# Design review: a 64-residue minibinder against the BclA C-terminal domain

The target is the BclA C-terminal domain-containing protein from Bacillaceae. Every statement about binding here is read from predicted structures, and nothing has been measured. Each mutant is compared with the parent, meaning the best design so far.

Target sequence: MHDKEKDCKCRVVPPPPQGPPGKQGPQGPMGPQGPMGIPGIPGSALGFCEIFNISQQITTPMSGDLVMLPDLGPCEGFATTMPTNNEIMIPATGFYQITYSIDVSLGQGDMLVFRVLINGNGLSKSQSVSQSDGAGMNSSRTTVSRTMLQDLNMGDTIEVEVVNATLTGQNGYLFPVLDIIRYT

Starting binder, the first parent: GTEELQIKYLAKMARAPTKEEKIEVFRGLIREAEEMYPGANPLDKETLRDIIRIARKALRALEA

Predicted structure:
């Protein structure tokens, strides 16, 4: 007797879009600002902008690719450059929080390295490394994020780069988010 | 480490709407970064120097 054909939890149903940053409980607009993101602009912020990718399909990148961030989230006090360029343009010289959060799917021996680009130049302190031994035959899923304080100039462009992609199969990244908050 | 330090003080910045409150956040960040510096590995020292530079630049702009 073998009735187990329907035991699998299927992940083909897309989750709701990851629009504005996720909620962090009852901290109102001033809740935790970190990698989880909070909808709206904090009371102390002079501006905020988020770009992301709503797609549930894994993107299998090559080294050197830009992270695809085609969807516009909340954006106040930033230039209206459309996210089809996978970038946020800085509206004023000042001090900013930069956060990215990306889910990764990695098989055995796979590696993904991300970093922030400012005007196409890599920001070393923003780099993250995700690597998995891929125990067994299944890919692992995890979230990588980096948050940093950064002085930026008006007109700077902010992007996320795939520095290194060593991937097997249909592995890669999904649900990338780039958040920028202006504080001065 | 150094990312946790930045997250801590960015959370404080999010709750600091006034100029005076922002000044105190940057001052606190500098103090803690300086406390961490002697024991940090070389890569963290580079990041801590950058954090201190950024925070001091911000203080100069705010106190001008």
């Amino acid at each position: 007797m073998h009735d187990k054909e329907k035991d699998c939890k299927c992940r083909v149903v897309p989750p709701p879009p990851q629009g504005p940053p996720g909620k962090q409980g009852p901290q109102g607009p001033m809740g935790p600002q970190g990698p989880m993101g909070i909808p709206g602009i904090p009371g102390s912020a002079l501006g905020f902008c988020e770009i992301f990718n709503i797609s549930q399909q894994i993107t299998t990148p090559m080294s050197g690719d830009l992270v695809m961030l085609p969807d516009l989230g909340p954006c106040e006090g930033f230039a209206t450059t459309m996210p089809t360029n996978n970038e946020i343009m800085i509206p004023a010289t000042g001090f900013y929080q930069i956060t990215y959060s990306i889910d990764v799917s990695l098989g055995q021996g796979d590696m993904l390295v991300f970093r922030v680009l400012i005007n196409g130049n890599g920001l070393s302190k923003s780099q993250s490394v995700s690597q998995s031994d891929g125990a067994g035959m299944n890919s692992s899923r995890t979230t990588v994020s980096r948050t940093m304080l950064q002085d930026l100039n008006m007109g700077d462009t902010i992007e996320v780069e795939v520095v290194n992609a060593t991937l097997t199969g249909q592995n890669g990244y999904l649900f990338p988010v780039l958040d920028i908050i202006r504080y001065t | 480490g150094t990312e946790e330090l930045q997250i801590k003080y960015l959370a404080k910045m999010a709750r600091a709407p006034t100029k005076e409150e922002k000044i105190e956040v940057f001052r606190g960040l500098i103090r803690e970064a300086e406390e961490m510096y002697p024991g940090a590995n070389p890569l963290d020292k580079e990041t801590l120097r950058d954090i201190i530079r950024i925070a001091r630049k911000a203080l100069r702009a705010l106190e001008a």

## Arginine in place of Ala14

Ala14 sits near the end of the binder's first helix. In the parent its backbone hydrogen-bonds to the target's Ser44, and its small side chain adds little else. The edit puts a long, charged side chain there.

With arginine in place of Ala14, the binder appears to underperform the parent by a wide margin in the predictions, so the parent stays. The backbone hydrogen bond to Ser44 survives, and Arg14 even gains packing against the target's Tyr183. The contacts therefore don't explain the drop; the bulk and charge of arginine may simply suit this spot poorly.

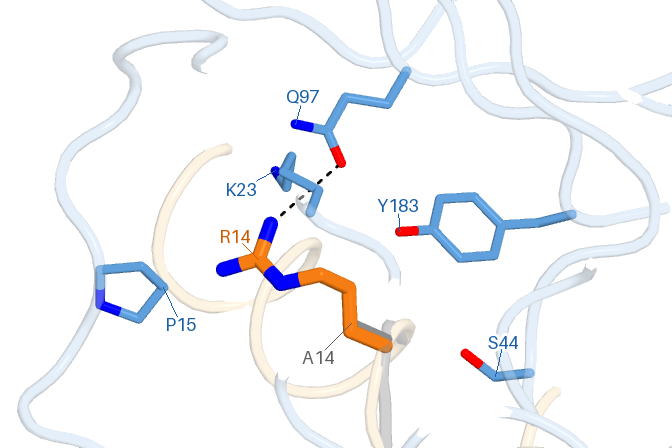
Arginine in place of binder Ala14, near target Ser44, Gln97 and Tyr183, with the old side chain gray, the new one orange and the target's residues blue. Each close-up shows one of several predicted models, with close polar atoms joined by dashes; only those that persist from model to model count as bonds in the text.

## Lysine in place of Glu3, methionine in place of Phe26, arginine in place of Ala58

These edits touch all three helices. In the parent, Glu3 forms a salt bridge with the target's Arg146 and hydrogen-bonds through its side chain to the backbone of Thr147. Phe26 packs against the target's Leu149, and Ala58 against its Phe95.

Regarding the target, the triple mutant is predicted to be a far worse binder than the parent, which is kept. The prediction settles on no reliable placement, so there are no new contacts to read. Lysine at position 3 would set like charge against Arg146, a likely handicap, but the three edits can't be separated.

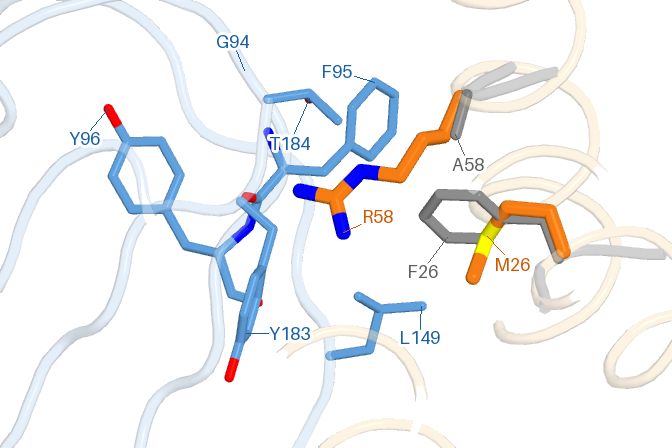
Arginine in place of Ala58 and methionine in place of Phe26, laid onto the parent's pose near target Phe95, Leu149 and Tyr183.

## Tyrosine in place of Gln6, tyrosine in place of Leu29, aspartate in place of Lys57

Gln6, on the first helix, packs against the target's Met148, and its side chain hydrogen-bonds to the backbone of Leu149. Leu29, on the second helix, only grazes Leu149. Lys57, on the third, packs against Phe95 and forms a salt bridge with the target's Asp151.

If these three edits are engineered into the binder, the target is predicted to find it a much looser partner, and the parent remains. No dependable pose emerges. Aspartate at position 57 would face Asp151 with like charge, which plausibly hurts, though the tyrosines may share the blame.

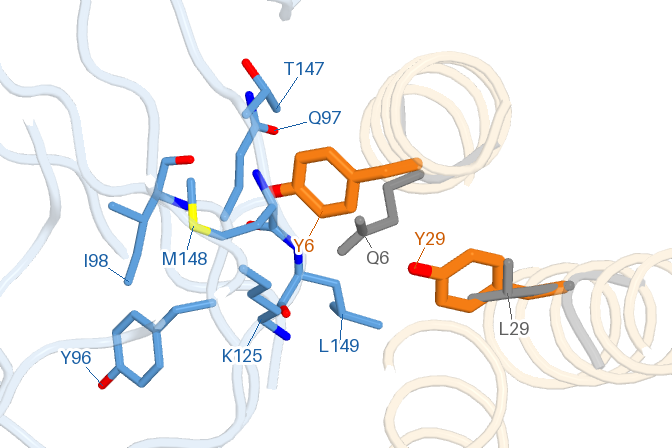
Tyrosine in place of Gln6 and of Leu29, laid onto the parent's pose near target Lys125, Met148 and Leu149.

## Glutamate in place of Gln6, aspartate in place of Thr47, glutamate in place of Arg56

Position 6 comes up again, this time with a side chain close to glutamine in size but negatively charged. Thr47, at the start of the third helix, has only a marginal contact with the target's Lys125. Arg56, further along that helix, has no steady contact with the target.

Bearing these three substitutions, the binder is predicted to bind the target more strongly, and it becomes the new parent. Glu6 keeps the packing on Met148 and the side-chain hydrogen bond to the backbone of Leu149, and adds a salt bridge with Lys125. Asp47 still only grazes Lys125, and Glu56 stays without steady contact. The new charge pairing at position 6 is a likely contributor, but the edits arrive together and the pose shifts, so none can claim the gain alone.

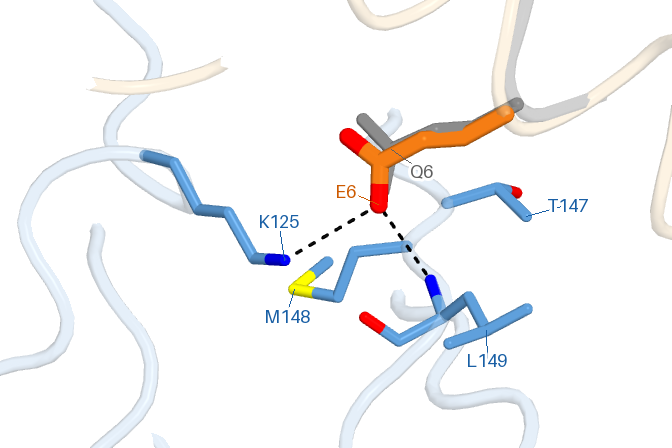
Glutamate in place of binder Gln6, beside target Lys125, Thr147, Met148 and Leu149.

## Valine in place of Ile54

Ile54 lies on the third helix. In the current parent it packs against the target's Phe95, Leu149 and Asp151. Valine is also greasy and branched, but one carbon shorter.

Once valine replaces Ile54, the binder is expected to grip the target far more loosely than the parent does, and the edit is dropped. Val54 still packs against Phe95 and Asp151 but no longer reaches Leu149, and the pose shifts. The smaller side chain probably fills this greasy patch less well.

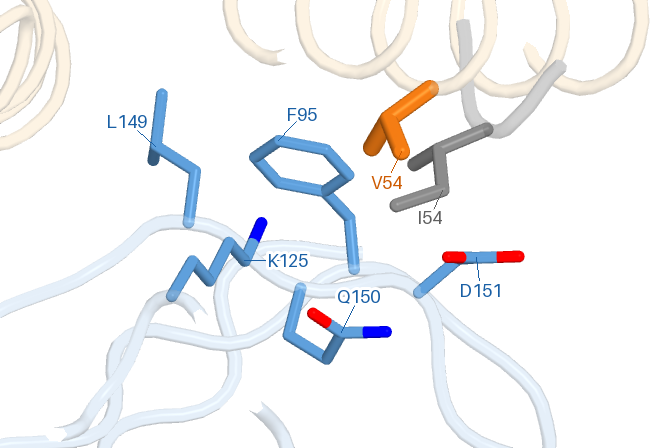
Valine in place of binder Ile54, near target Phe95, Leu149 and Asp151.

## Alanine in place of Glu6, tryptophan in place of Ile7, methionine in place of Phe26

Glu6 now holds the salt bridge with Lys125, along with its contacts to Met148 and Leu149. Its neighbour Ile7 packs against the target's Thr147. Phe26, on the second helix, packs against Phe95 in this pose.

The triple variant is annotated, from prediction alone, as strongly affinity-lowering, so the parent is unchanged. The model can't place it with confidence. Alanine has neither the charge nor the reach to replace Glu6's polar contacts, which is one likely cost; what tryptophan and methionine contribute can't be isolated.

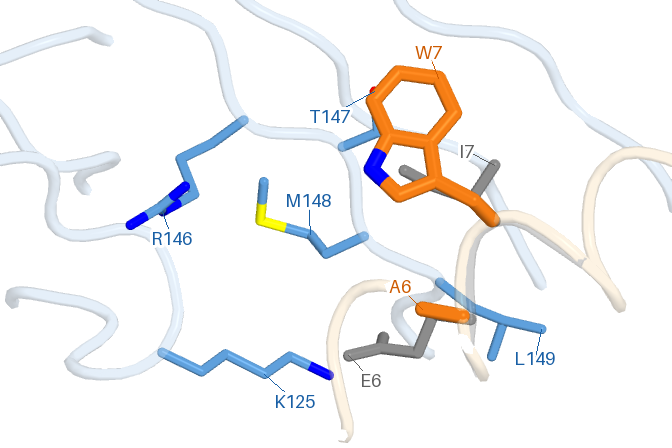
Tryptophan in place of Ile7 and alanine in place of Glu6, laid onto the parent's pose near target Lys125, Thr147 and Met148.

## Leucine in place of Phe26

Here position 26 changes by itself. Phe26 packs against the target's Phe95, and leucine keeps the greasy character while giving up the aromatic ring.

With leucine in place of Phe26, the binder appears to outbind the parent by a wide margin in the predictions, and it becomes the new parent. Leu26 still packs against Phe95. Around it the pose shifts: Leu10 and Met13 of the binder now also reach Phe95, and Glu6 packs against Lys125, while the salt bridge between the binder's Asp50 and Lys125 is lost. The smaller side chain may let the first helix share Phe95.

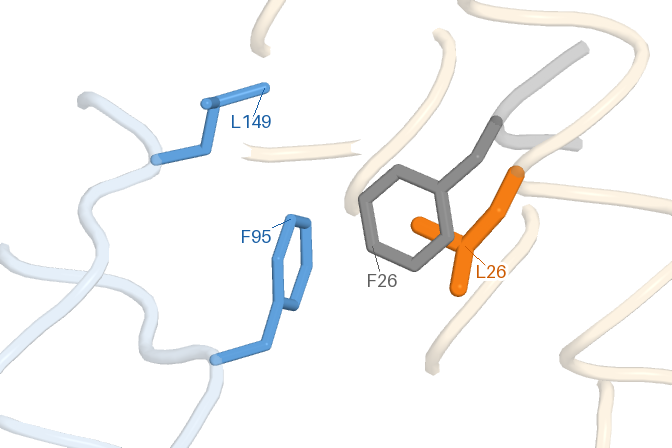
Leucine in place of binder Phe26, beside target Phe95 and Leu149.

## Arginine in place of Glu3, histidine in place of Lys22, proline in place of Lys57

Glu3 still pairs with Arg146 and hydrogen-bonds to the backbone of Thr147. Lys22, on the second helix, hydrogen-bonds through its side chain to the backbone of Ser44 and packs against Tyr183. Lys57 packs against Asp151 and forms a salt bridge with it.

Regarding the target, this variant is predicted to be a far worse binder than the parent, which stands. Its pose is too uncertain to interpret. Proline tends to disrupt a helix and can't carry lysine's charge, so position 57 is a plausible weak point, but the edits at 3 and 22 are equally untested alone.

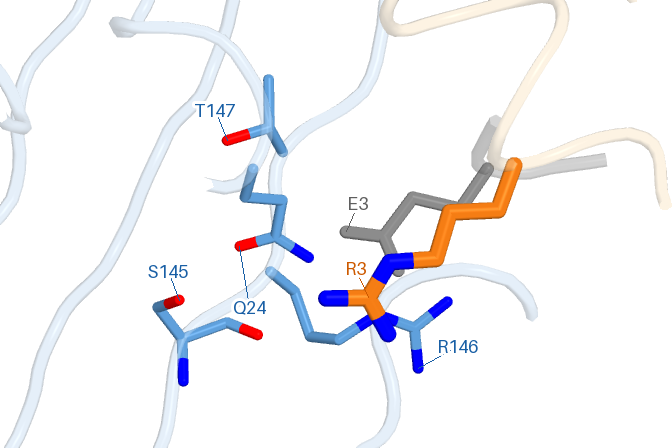
Arginine in place of binder Glu3, laid onto the parent's pose near target Arg146 and Thr147.

## Glutamine in place of Pro17

Pro17 sits in the loop between the first two helices and packs against the target's Gly43. Glutamine is polar and more flexible.

If this edit is engineered into the binder, the target is predicted to find it a much looser partner, and the parent is retained. Gln17 keeps no steady contact with the target. The pose shifts, and Lys22 picks up a hydrogen bond to the backbone of Tyr183, which evidently doesn't compensate. Losing proline's rigidity in the loop may matter as much as losing the contact.

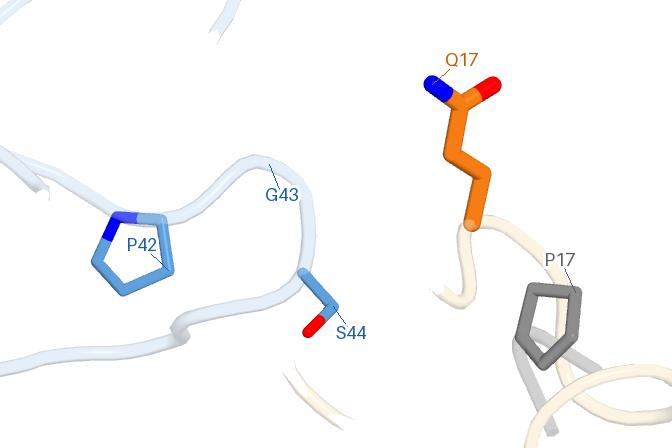
Glutamine in place of binder Pro17, near target Pro42, Gly43 and Ser44.

## Leucine in place of Glu3, serine in place of Ala11, histidine in place of Ile54

Glu3 holds its salt bridge with Arg146. Ala11, on the first helix, has no steady contact with the target. Ile54 packs against Phe95, Leu149, Gln150 and Asp151.

Bearing these substitutions, the binder is predicted to bind the target far less strongly, and the parent carries on. No trustworthy pose comes back. Leucine can't form the charge pair with Arg146, and histidine is more polar than isoleucine, so either could contribute, but the trial doesn't say which does.

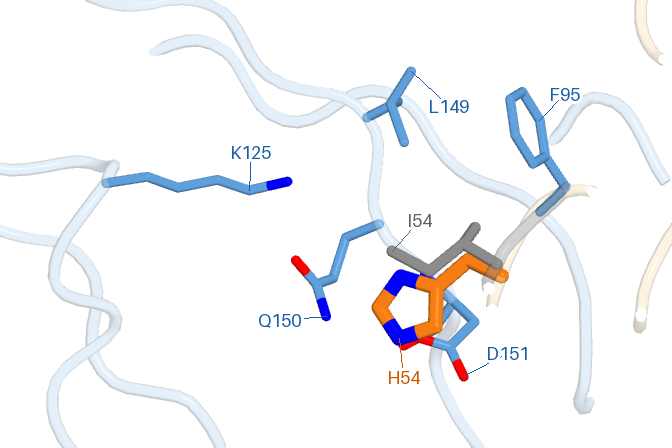
Histidine in place of binder Ile54, laid onto the parent's pose near target Phe95, Leu149 and Asp151.

## Aspartate in place of Glu6, lysine in place of Pro17, valine in place of Leu62

Glu6 packs against Lys125, Met148 and Leu149, pairs with Lys125 and hydrogen-bonds to the backbone of Leu149. Pro17 packs against Gly43. Leu62, near the end of the third helix, packs against the target's Thr184.

Once these three edits are made, the binder is expected to grip the target far more loosely than the parent does, so none is carried forward. The predicted placement is unreliable. Aspartate keeps the negative charge but is shorter, and may not reach as well; the other two edits confound that reading.

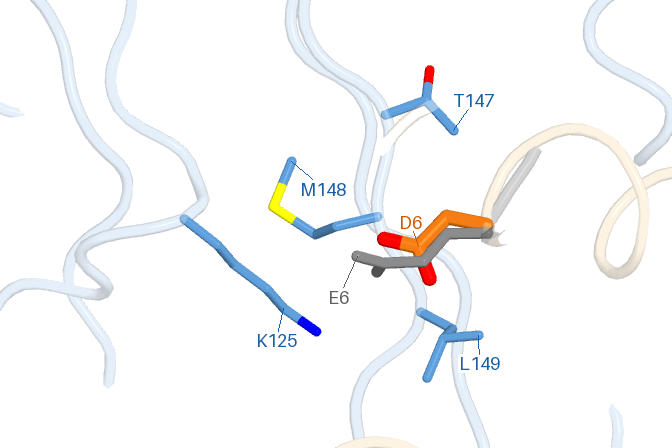
Aspartate in place of binder Glu6, laid onto the parent's pose near target Lys125, Met148 and Leu149.

## Isoleucine in place of Ala16

Ala16 lies in the loop beside Pro17 and comes only marginally close to Ser44. Isoleucine is much bulkier.

The variant is annotated, again by prediction, as strongly affinity-lowering, and the parent stays. No firm pose is found. Alanine's slight contact can't account for so large a drop; the added bulk may not fit in this loop.

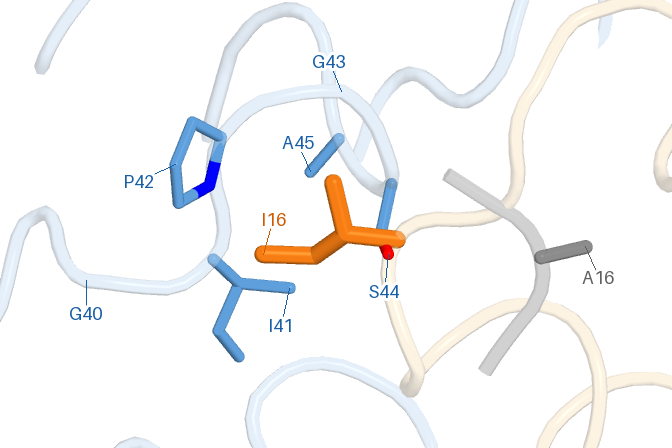
Isoleucine in place of binder Ala16, laid onto the parent's pose near target Pro42, Gly43 and Ser44.

## Lysine in place of Glu6

This edit tests charge at position 6 by itself. Glu6 pairs with Lys125, packs against Met148 and Leu149, and hydrogen-bonds to the backbone of Leu149.

With lysine in place of Glu6, the binder appears to underperform the parent by a wide margin in the predictions, and the edit is left out. The pose can't be trusted. Reversing the charge would set lysine against Lys125, and that repulsion is the likeliest reason.

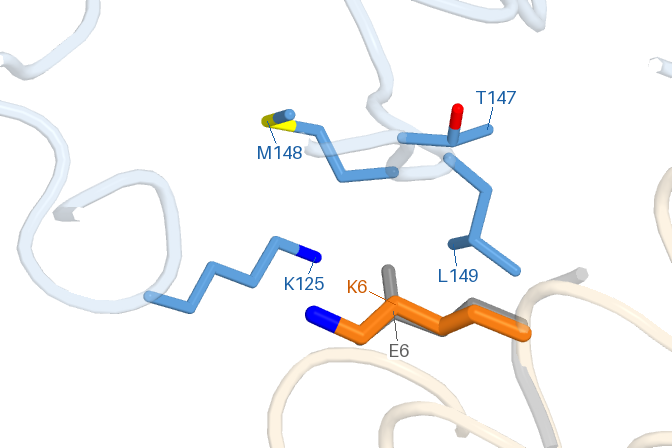
Lysine in place of binder Glu6, laid onto the parent's pose near target Lys125, Met148 and Leu149.

## Leucine in place of Met13

Met13, on the first helix, packs against Phe95 and Tyr183. Leucine is similarly greasy but shorter and branched.

Regarding the target, the leucine variant is predicted to be a far worse binder than the parent, which holds its place. Leu13 keeps Tyr183 and gains a backbone hydrogen bond to Ser44, but loses Phe95. As the pose shifts, Leu10 loses both Phe95 and Tyr183, while Ala14 gains packing on the target's Pro42. Methionine's greater length probably helps it span the two aromatic residues.

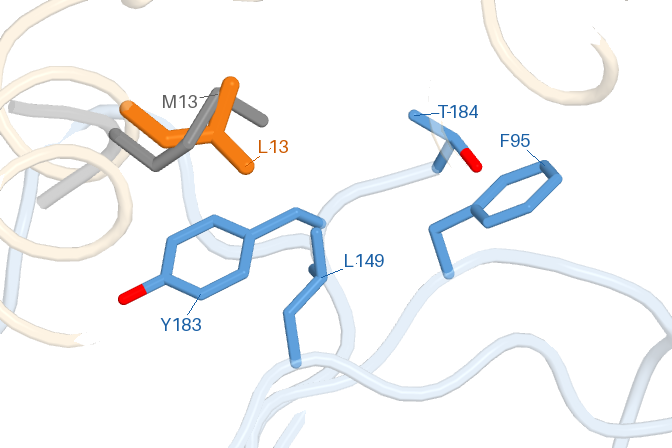
Leucine in place of binder Met13, near target Phe95, Leu149 and Tyr183.

## Serine in place of Leu10, aspartate in place of Pro17, arginine in place of Lys57

Leu10, midway along the first helix, packs against Phe95, Gln97, Met148, Leu149 and Tyr183. Pro17 rests on Gly43, and Lys57 pairs with Asp151.

If these edits are engineered into the binder, the target is predicted to find it a much looser partner, and the parent survives. No confident placement results. Small, polar serine can't replace leucine's greasy packing, a probable loss, though the three edits remain entangled.

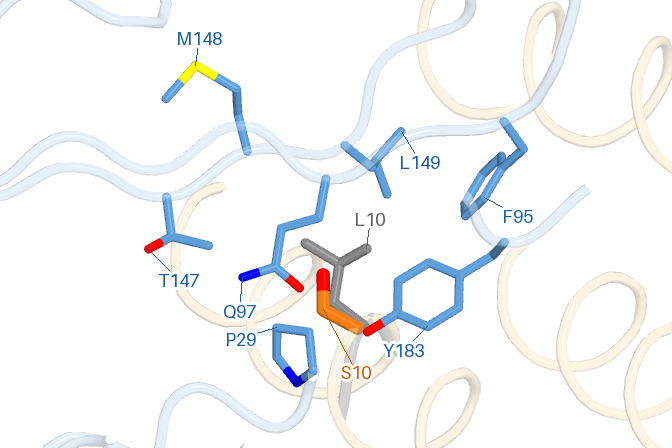
Serine in place of binder Leu10, laid onto the parent's pose near target Phe95, Leu149 and Tyr183.

## The best design

The overall best is the parent from the Phe26 edit. It carries Glu6, Asp47, Glu56 and Leu26, and is predicted to bind far more strongly than the starting design.

Final binder: GTEELEIKYLAKMARAPTKEEKIEVLRGLIREAEEMYPGANPLDKEDLRDIIRIAEKALRALEA

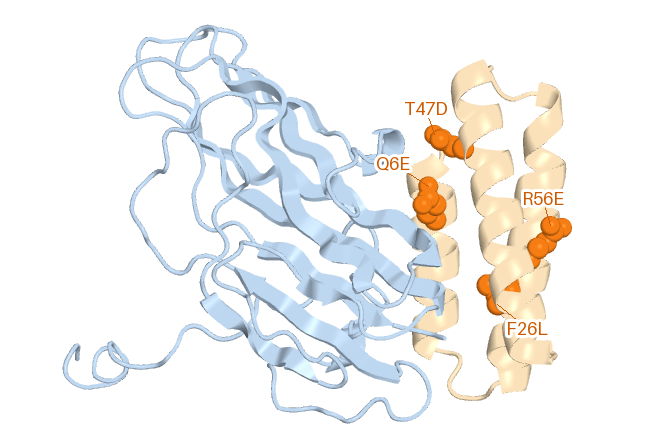
The whole final complex, with the target pale blue, the binder pale orange and the side chains that differ from the start shown as orange spheres.

## What this target wants from a binder

The predictions favor a greasy core around the target's Phe95, Leu149 and Tyr183, flanked by matched charges. Leu10, Met13, Leu26 and Ile54 of the binder carry that core. The single edits suggest that shape matters as well as greasiness: leucine beats phenylalanine at 26, while valine at 54 and leucine at 13 both fall well short. Methionine at 26 and serine at 10 fail only alongside other edits, so the case against them is weaker.

At position 6 the predictions favor glutamate, facing Lys125. Lysine there fails alone; alanine, aspartate and tyrosine fail only in company. Glu3 opposite Arg146 and Lys57 opposite Asp151 look like sound charge pairs, but every replacement tried at either position comes with other edits, so their individual worth is unproven.

Near Gly43 and Ser44, the predictions favor keeping the turn compact, with Ala14, Ala16 and Pro17 in place. Arginine at 14, isoleucine at 16 and glutamine at 17 each fail alone. What to avoid, then, is like charge facing Lys125, added bulk at 14 or 16, loss of the proline at 17, and trimming side chains in the greasy core on the assumption that any hydrophobic residue will do.